Fitting a minibinder to a DUF2513 protein

How does a small protein hold on to a surface that is partly oily and partly charged? Nonpolar side chains gain from being buried, while charged ones pay for losing their water unless a partner takes its place. Our target, a DUF2513 domain-containing protein from Spirochaetota, posed both problems at one largely helical site.

Here is the target: MSIEQHTLDSEFELMLDHLALRSKSPKFDIRDIEQELHHLLVYQGQDWVGRGEIKNAEIQGHVYAYQVFLKRWKDKHPENGTS

And here is the starting design, a minibinder of 94 residues: SKEERAAKKLEEKIKKIVAEAKKNPKISSAETLRAIMRAGRQQPGVSSSTIIKLLNKYAKKLPLDKKGKKLLKKYNSPEFLELLKIYQEILKQQ

Backbone model:
């Protein structure tokens, strides 16, 4: 396993656990998660050369965690489609 | 078949992970289970059900402490199985 792949998977699991814990807070709002994912995707899309492969793997891990969390959340709350 | 070859490759990786955990008492059972799950997620061509089957097969060979037992239960939960399937779907779109 390359160090980039290890970084991605480690950051993915850590962020997914963090999102799960955060979702138990009474202040939790799924729209904050959507906005944060949007910002992550914008930052990732800049593809800035100075970031390096490890940092890019870290960001990719976070993006995956947000995407997996949101997809599962939406599957559990299907009435979201009304808006 | 292609899935059988992928499952065999994953099982060989899992054997190495378990062997390393047995040599090093500082590696917790929870860390070992996480390493197995990471290897499963990274193995192309392996279904989520195969990952869980192999995880459970090798978890029975580990001396699980309280944290390890809790993590194994988490990995076998319907909620986690949904997450694992979603992860694999997203990866296929890459």
């Amino acid at each position: 396993m390359s160090i980039e792949q290890h970084t991605l998977d480690s950051e993915f699991e850590l962020m997914l656990d963090h999102l799960a814990l955060r979702s138990k807070s009474p202040k939790f709002d799924i729209r904050d998660i959507e906005q944060e994912l949007h910002h992550l995707l914008v930052y990732q899309g800049q593809d800035w050369v100075g970031r390096g492969e490890i940092k890019n793997a870290e960001i990719q891990g976070h993006v995956y965690a947000y995407q997996v969390f949101l997809k599962r959340w939406k599957d559990k709350h299907p009435e979201n489609g009304t808006s | 078949s292609k899935e059988e070859r992928a499952a065999k490759k994953l099982e060989e990786k899992i054997k190495k992970i378990v062997a390393e955990a047995k040599k090093n008492p500082k590696i917790s059972s929870a860390e070992t289970l996480r390493a197995i799950m990471r290897a499963g997620r990274q193995q192309p061509g392996v279904s989520s059900s195969t990952i869980i089957k192999l995880l459970n097969k090798y978890a029975k060979k580990l001396p699980l402490d309280k944290k390890g037992k809790k993590l194994l239960k988490k990995y076998n939960s319907p909620e986690f199985l949904e997450l694992l399937k979603i992860y694999q779907e997203i990866l296929k779109q890459q």

Every structure and change in binding that I describe was predicted by computation, and none was measured.

At the start, the binder's helices 2 and 4 faced the target's acidic D9, E13 and D17. Its helix 5 lay along the target's F12, Y64 and V68 and reached the basic K71 and R72. Each step was made from the best design so far and compared with it.

We begin in helix 5 with Y87T, at a tyrosine that rested against the target's F12, Y64 and V68. Versus the starting design, the mutant was predicted to bind worse. It had no reliable placement on the target, but threonine was plausibly too short to cover this nonpolar patch.

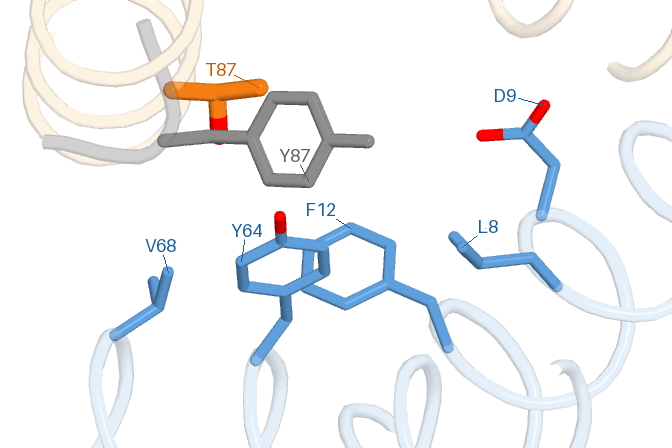
Y87T is overlaid on the earlier pose, with the old side chain gray, the new one orange, and target residues including F12, Y64 and V68 blue. These views use one predicted model apiece and draw its polar contacts as dashes; the discussion ignores those that don't recur across predictions.

Next came Q42F in helix 2, where the glutamine formed a hydrogen bond with the target's D9. With phenylalanine swapped in, the design ended up a weaker binder in the prediction. Its position was uncertain, though a ring unable to make that bond would seem a poor neighbor for aspartate.

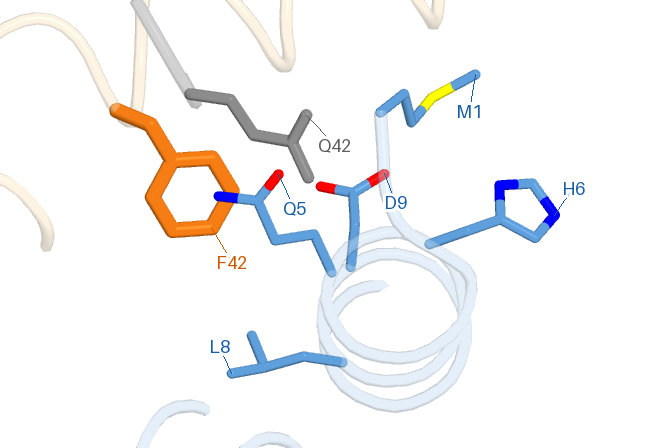
Q42F is shown with the target's Q5, H6 and D9.

A turn earlier, R38K changed an arginine lying against the target's D9. The computed verdict was that binding worsened, and no dependable pose emerged. Lysine kept the charge, so arginine's reach or its flat, hydrogen-bonding tip may have mattered.

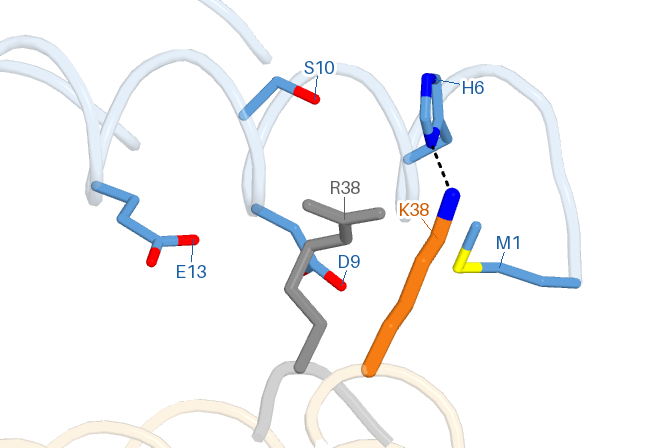
R38K appears beside the target's H6, D9 and S10.

Back in helix 5, L83F replaced a leucine that touched the target's V68 and R72. Once the binder took on this mutation, its engagement was expected to be greatly enhanced. Phenylalanine kept those neighbors and added the target's L16 and F69, probably filling the space more fully, while the binder's E79 gained a salt bridge to R72. L83F was carried forward.

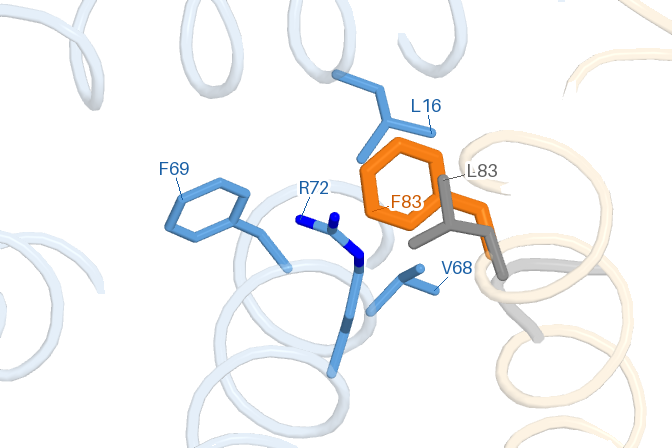
L83F sits among the target's L16, V68, F69 and R72.

P44G changed a binder loop residue that had no lasting contact with the target. Against the best design so far, it was predicted to bind far worse. No clear pose resulted, and contacts do not explain the loss. Perhaps glycine loosened a loop that proline had held in shape.

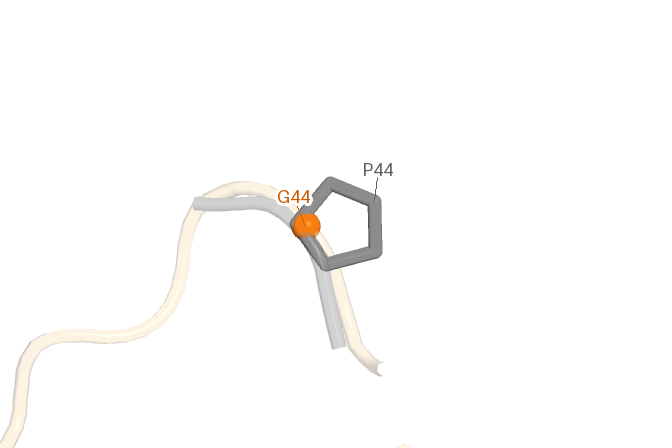
P44G is overlaid on the earlier pose, with no target residue close enough to draw.

In helix 4, Y75F removed the hydroxyl from a tyrosine that leaned on the target's E13 and hydrogen-bonded to it. The swap left a much weaker predicted binder, with no settled position. Since the ring remained, the hydrogen bond was the likely loss.

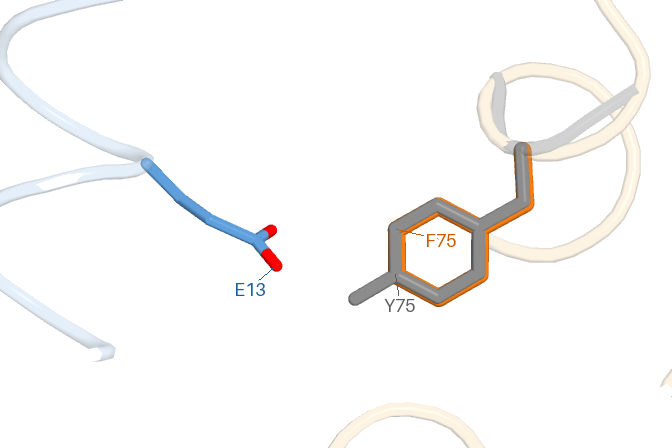
Y75F is laid onto the earlier pose beside the target's E13.

The next step, F83V, replaced the binder's ring among the target's L16, V68, F69 and R72. The verdict on modelled binding was that it worsened. Valine no longer reached F69, suggesting poorer packing, and the binder's E82 now sat near the target's D75, a like charge.

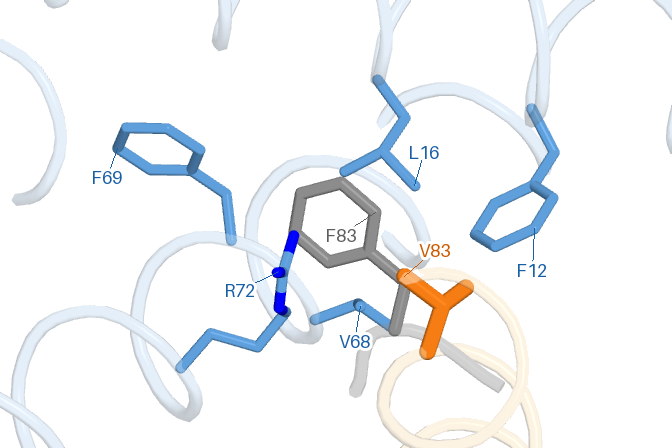
F83V is shown with the target's L16, V68, F69 and R72.

Q42K revisited the helix 2 glutamine, which by now only grazed the target's Q5 and D9. With lysine there, engagement was expected to be severely impaired. A positive charge near aspartate might sound attractive, and without a trustworthy pose the contacts cannot tell us why it did poorly.

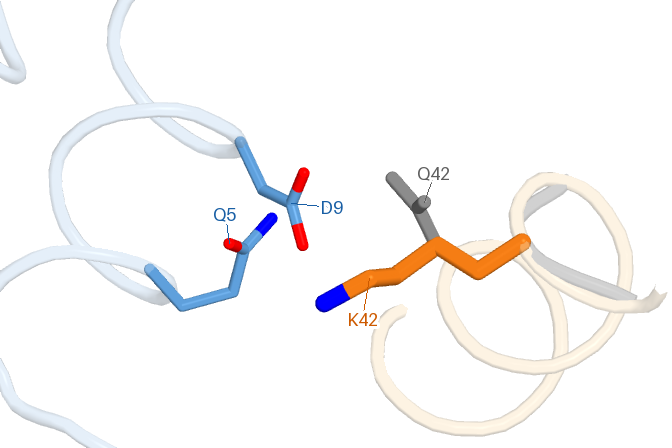
Q42K is overlaid on the earlier pose near the target's Q5 and D9.

Then E82R, Y87F and E89W came together in helix 5. On the target, E82 had a salt bridge to R72, Y87 covered F12, Y64 and V68, and E89 brushed K71. Compared with the best design so far, the variant was predicted to bind far worse and could not be placed reliably. Arginine facing arginine may have caused repulsion, but no mutation can be singled out.

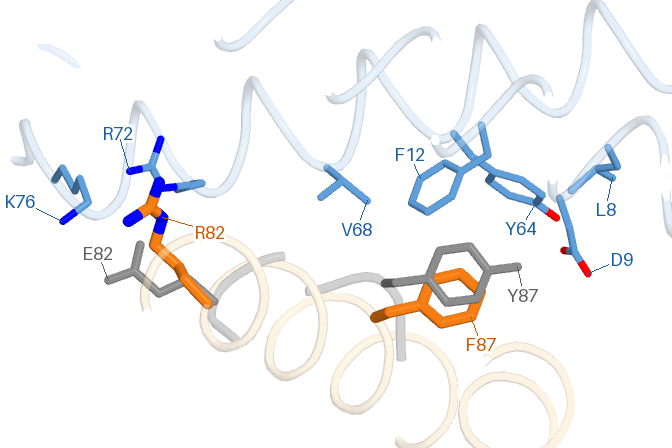
Y87F and E82R are laid onto the earlier pose with the target's F12, Y64, V68 and R72.

Y87L put leucine in place of the binder's tyrosine against the target's F12, Y64 and V68. This swap produced a stronger predicted binder. Leucine held the same patch. Around the target's E13, the binder's R34 gained packing and K74 a hydrogen bond to the backbone, while the binder's R41 lost its E13 salt bridge and its contact with F12. These trades offer no simple explanation. Y87L joined L83F in the best design so far.

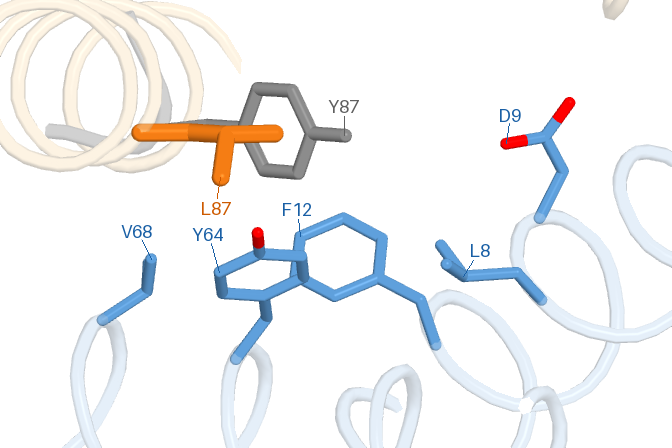
Y87L appears against the target's F12, Y64 and V68.

On that background, F83D put an acid where the binder's ring met the target's L16, V68, F69 and R72. The computed verdict was poorer binding. Aspartate lost F69 and formed a salt bridge with R72, while the binder's E79 and E82 both lost theirs. It may simply have displaced other partners of that arginine, at the cost of some packing.

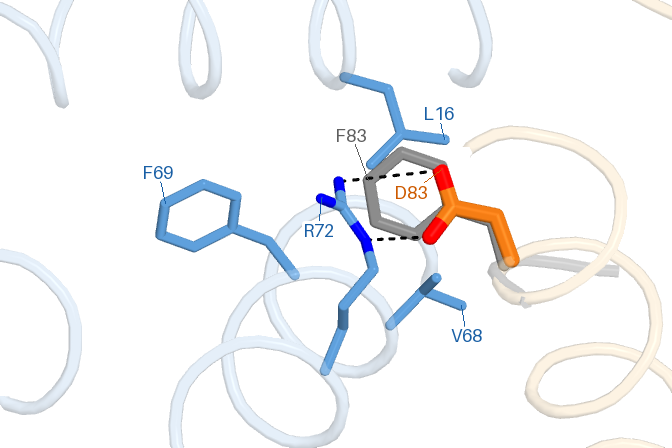
F83D sits beside the target's L16, V68, F69 and R72.

R41E reversed a charge in helix 2, where the arginine now formed a salt bridge with the target's D9. With this mutation, the binder's engagement was expected to suffer badly. No convincing pose emerged, but glutamate would probably be repelled by this acidic stretch.

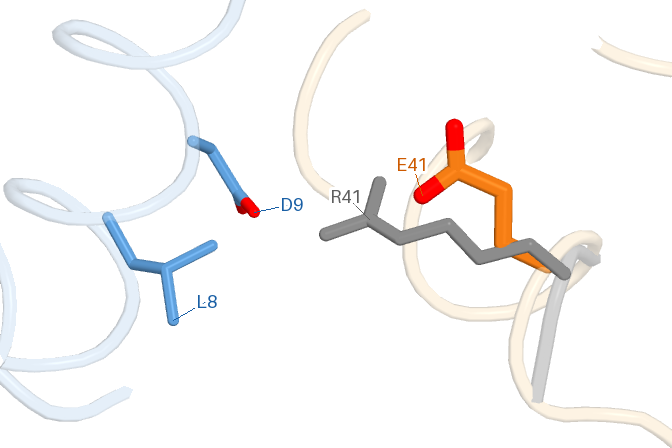
R41E is overlaid on the earlier pose by the target's L8 and D9.

The following step combined E82K, F83L and I90A in helix 5. On the target, E82 paired with R72, F83 nestled among L16, V68, F69 and R72, and I90 touched Y64 and Q67. Versus the best design so far, this variant was predicted to bind far worse, and its placement was unclear. The charge reversal and the smaller side chains could each have contributed.

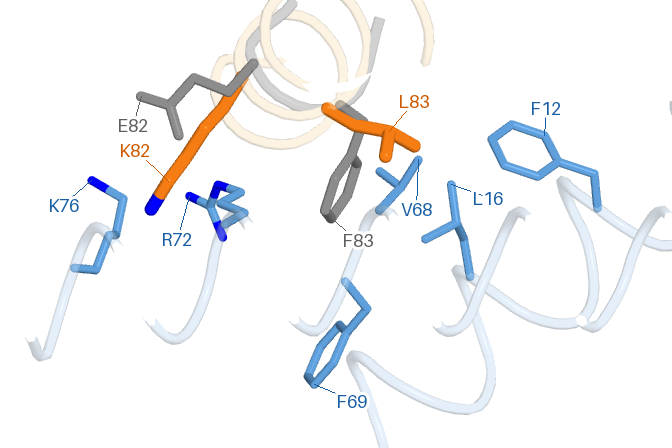
F83L and E82K are laid onto the earlier pose with the target's L16, V68, F69 and R72.

Next were A19E in helix 1 and Q88E and L91K in helix 5. Of the old residues, only L91 consistently touched the target, at Y64. With all three swapped in, the design ended up a far weaker binder in the calculation, lacking a dependable pose. Losing leucine's nonpolar contact is one possible cause, though it was not tested alone.

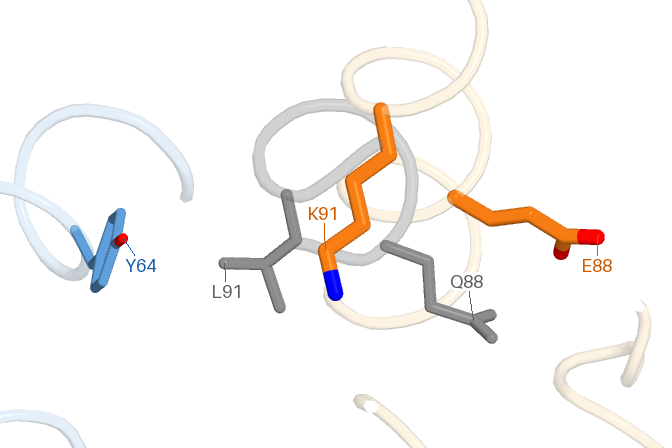
L91K and Q88E are overlaid on the earlier pose near the target's Y64.

E82I changed only the binder's glutamate that lay along the target's R72 and paired with its charge. The verdict was a large fall in predicted binding. The new contacts were uncertain, but isoleucine cannot form a salt bridge, which suggests that the acid mattered here.

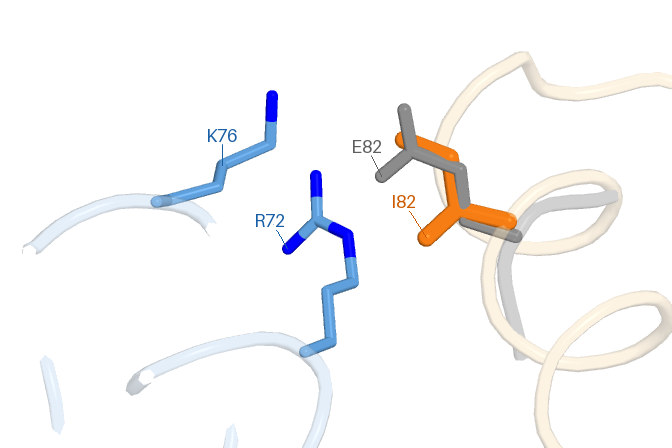
E82I is laid onto the earlier pose beside the target's R72 and K76.

E31R in helix 2 then came with L71H and Y75K in helix 4. On the target, E31 touched H6, L71 skimmed E13, and Y75 hydrogen-bonded to E13. When the binder took on this set, its engagement was expected to be greatly impaired, with no clear pose. That fits the earlier sensitivity of Y75, although the other mutations may share the blame.

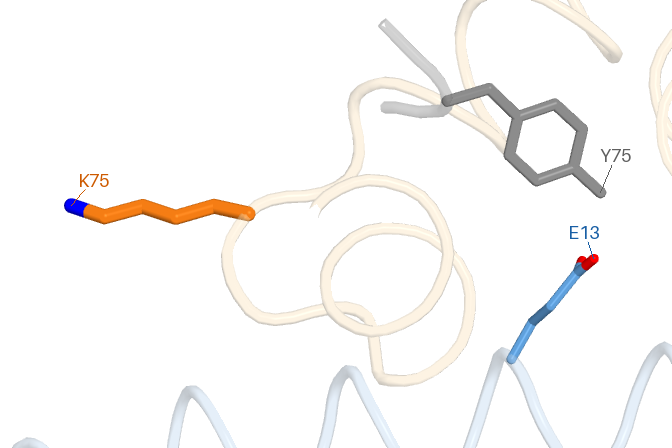
Y75K is overlaid on the earlier pose next to the target's E13.

At the binder's tail, Q94W replaced a glutamine that touched the target's Y64 and hydrogen-bonded to it. Against the best design so far, the mutant was predicted to bind much worse. Its position was unresolved, so I can only suggest that bulky tryptophan fitted poorly in place of that polar contact.

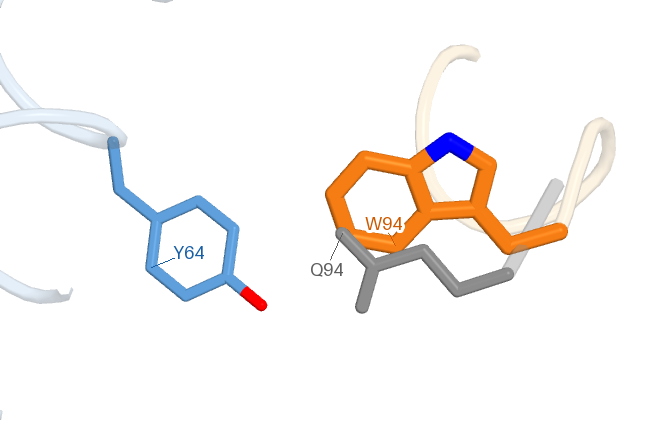
Q94W is laid onto the earlier pose by the target's Y64.

Another step combined S49E in helix 3 with F83D and L87Y in helix 5. S49 had no regular partner on the target, F83 met L16, V68, F69 and R72, and L87 covered F12, Y64 and V68. These swaps yielded a stronger predicted binder, and all were carried forward.

E49 still made no steady contact, D83 gave up the target's F69 and formed a salt bridge with R72, and Y87 covered the same patch as leucine. The binder's R41 regained the target's F12 and E13, and its R38 shifted from the target's Q5 to H6. The contacts that the binder's R34 and K74 had gained with Y87L disappeared. Since F83D alone had ranked lower, its effect may depend on its companions, but none can take sole credit.

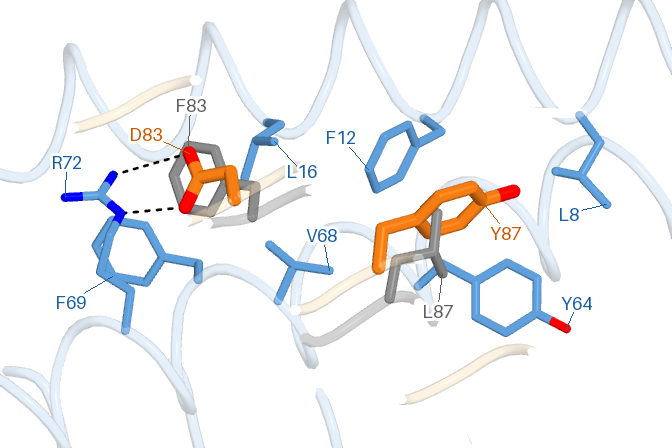
F83D and L87Y are shown with the target's F12, L16, Y64, V68 and R72.

In this setting Y87L was tried again, at the binder's tyrosine over the target's F12, Y64 and V68. The computed verdict was that binding worsened sharply, so tyrosine stayed. Leucine kept the patch, but the binder's R38 lost the target's H6, and its R41 lost F12 and the E13 salt bridge. R41 had suffered the same losses when Y87L helped, so they cannot be the whole explanation. The preference at binder position 87 apparently depended on position 83, position 49 or both.

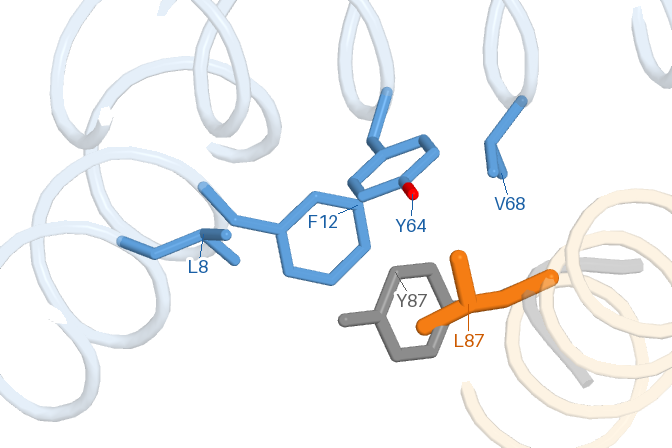
Y87L appears with the target's L8, F12, Y64 and V68.

The best design overall differed from the start by S49E and L83D, and was predicted to bind far better, with a confidently modelled interface.

Here is its sequence: SKEERAAKKLEEKIKKIVAEAKKNPKISSAETLRAIMRAGRQQPGVSSETIIKLLNKYAKKLPLDKKGKKLLKKYNSPEFLEDLKIYQEILKQQ

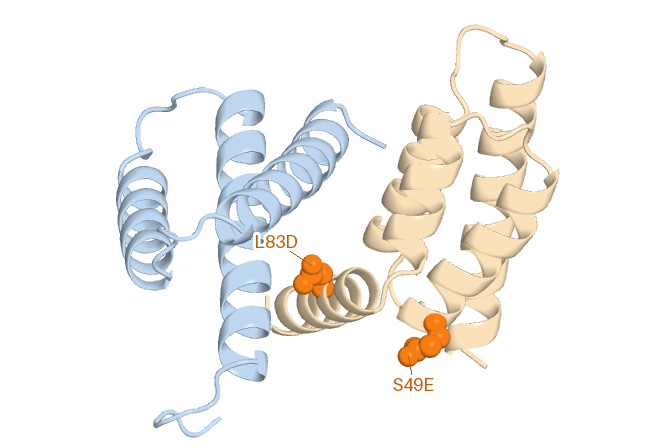
The whole final complex shows the target in pale blue and the binder in pale orange, with side chains that differ from the start as orange spheres.

So what does this target want? Opposite its acidic stretch, the predictions favored arginine at binder positions 38 and 41, glutamine at 42, and tyrosine at 75 to hydrogen-bond with the target's E13. The binder's K74, never varied, paired with the target's E13 and D17. Over the target's F12, Y64 and V68, they favored a sizeable nonpolar surface, supplied by the binder's Y87 with I86, I90 and L91, although those three were not tested individually.

Near the target's R72, the predictions favored glutamate at binder position 82, and at 83 either phenylalanine for packing or, in the best design, aspartate accompanied by Y87 and E49. They disfavored reversing the charge at binder position 41, removing the acid at 82 or the hydroxyl at 75, shrinking 87 to threonine, and putting glycine at 44 or tryptophan at 94. They also suggested choosing positions 83 and 87 in the context of the whole binder, because the same mutation helped one design and hurt another.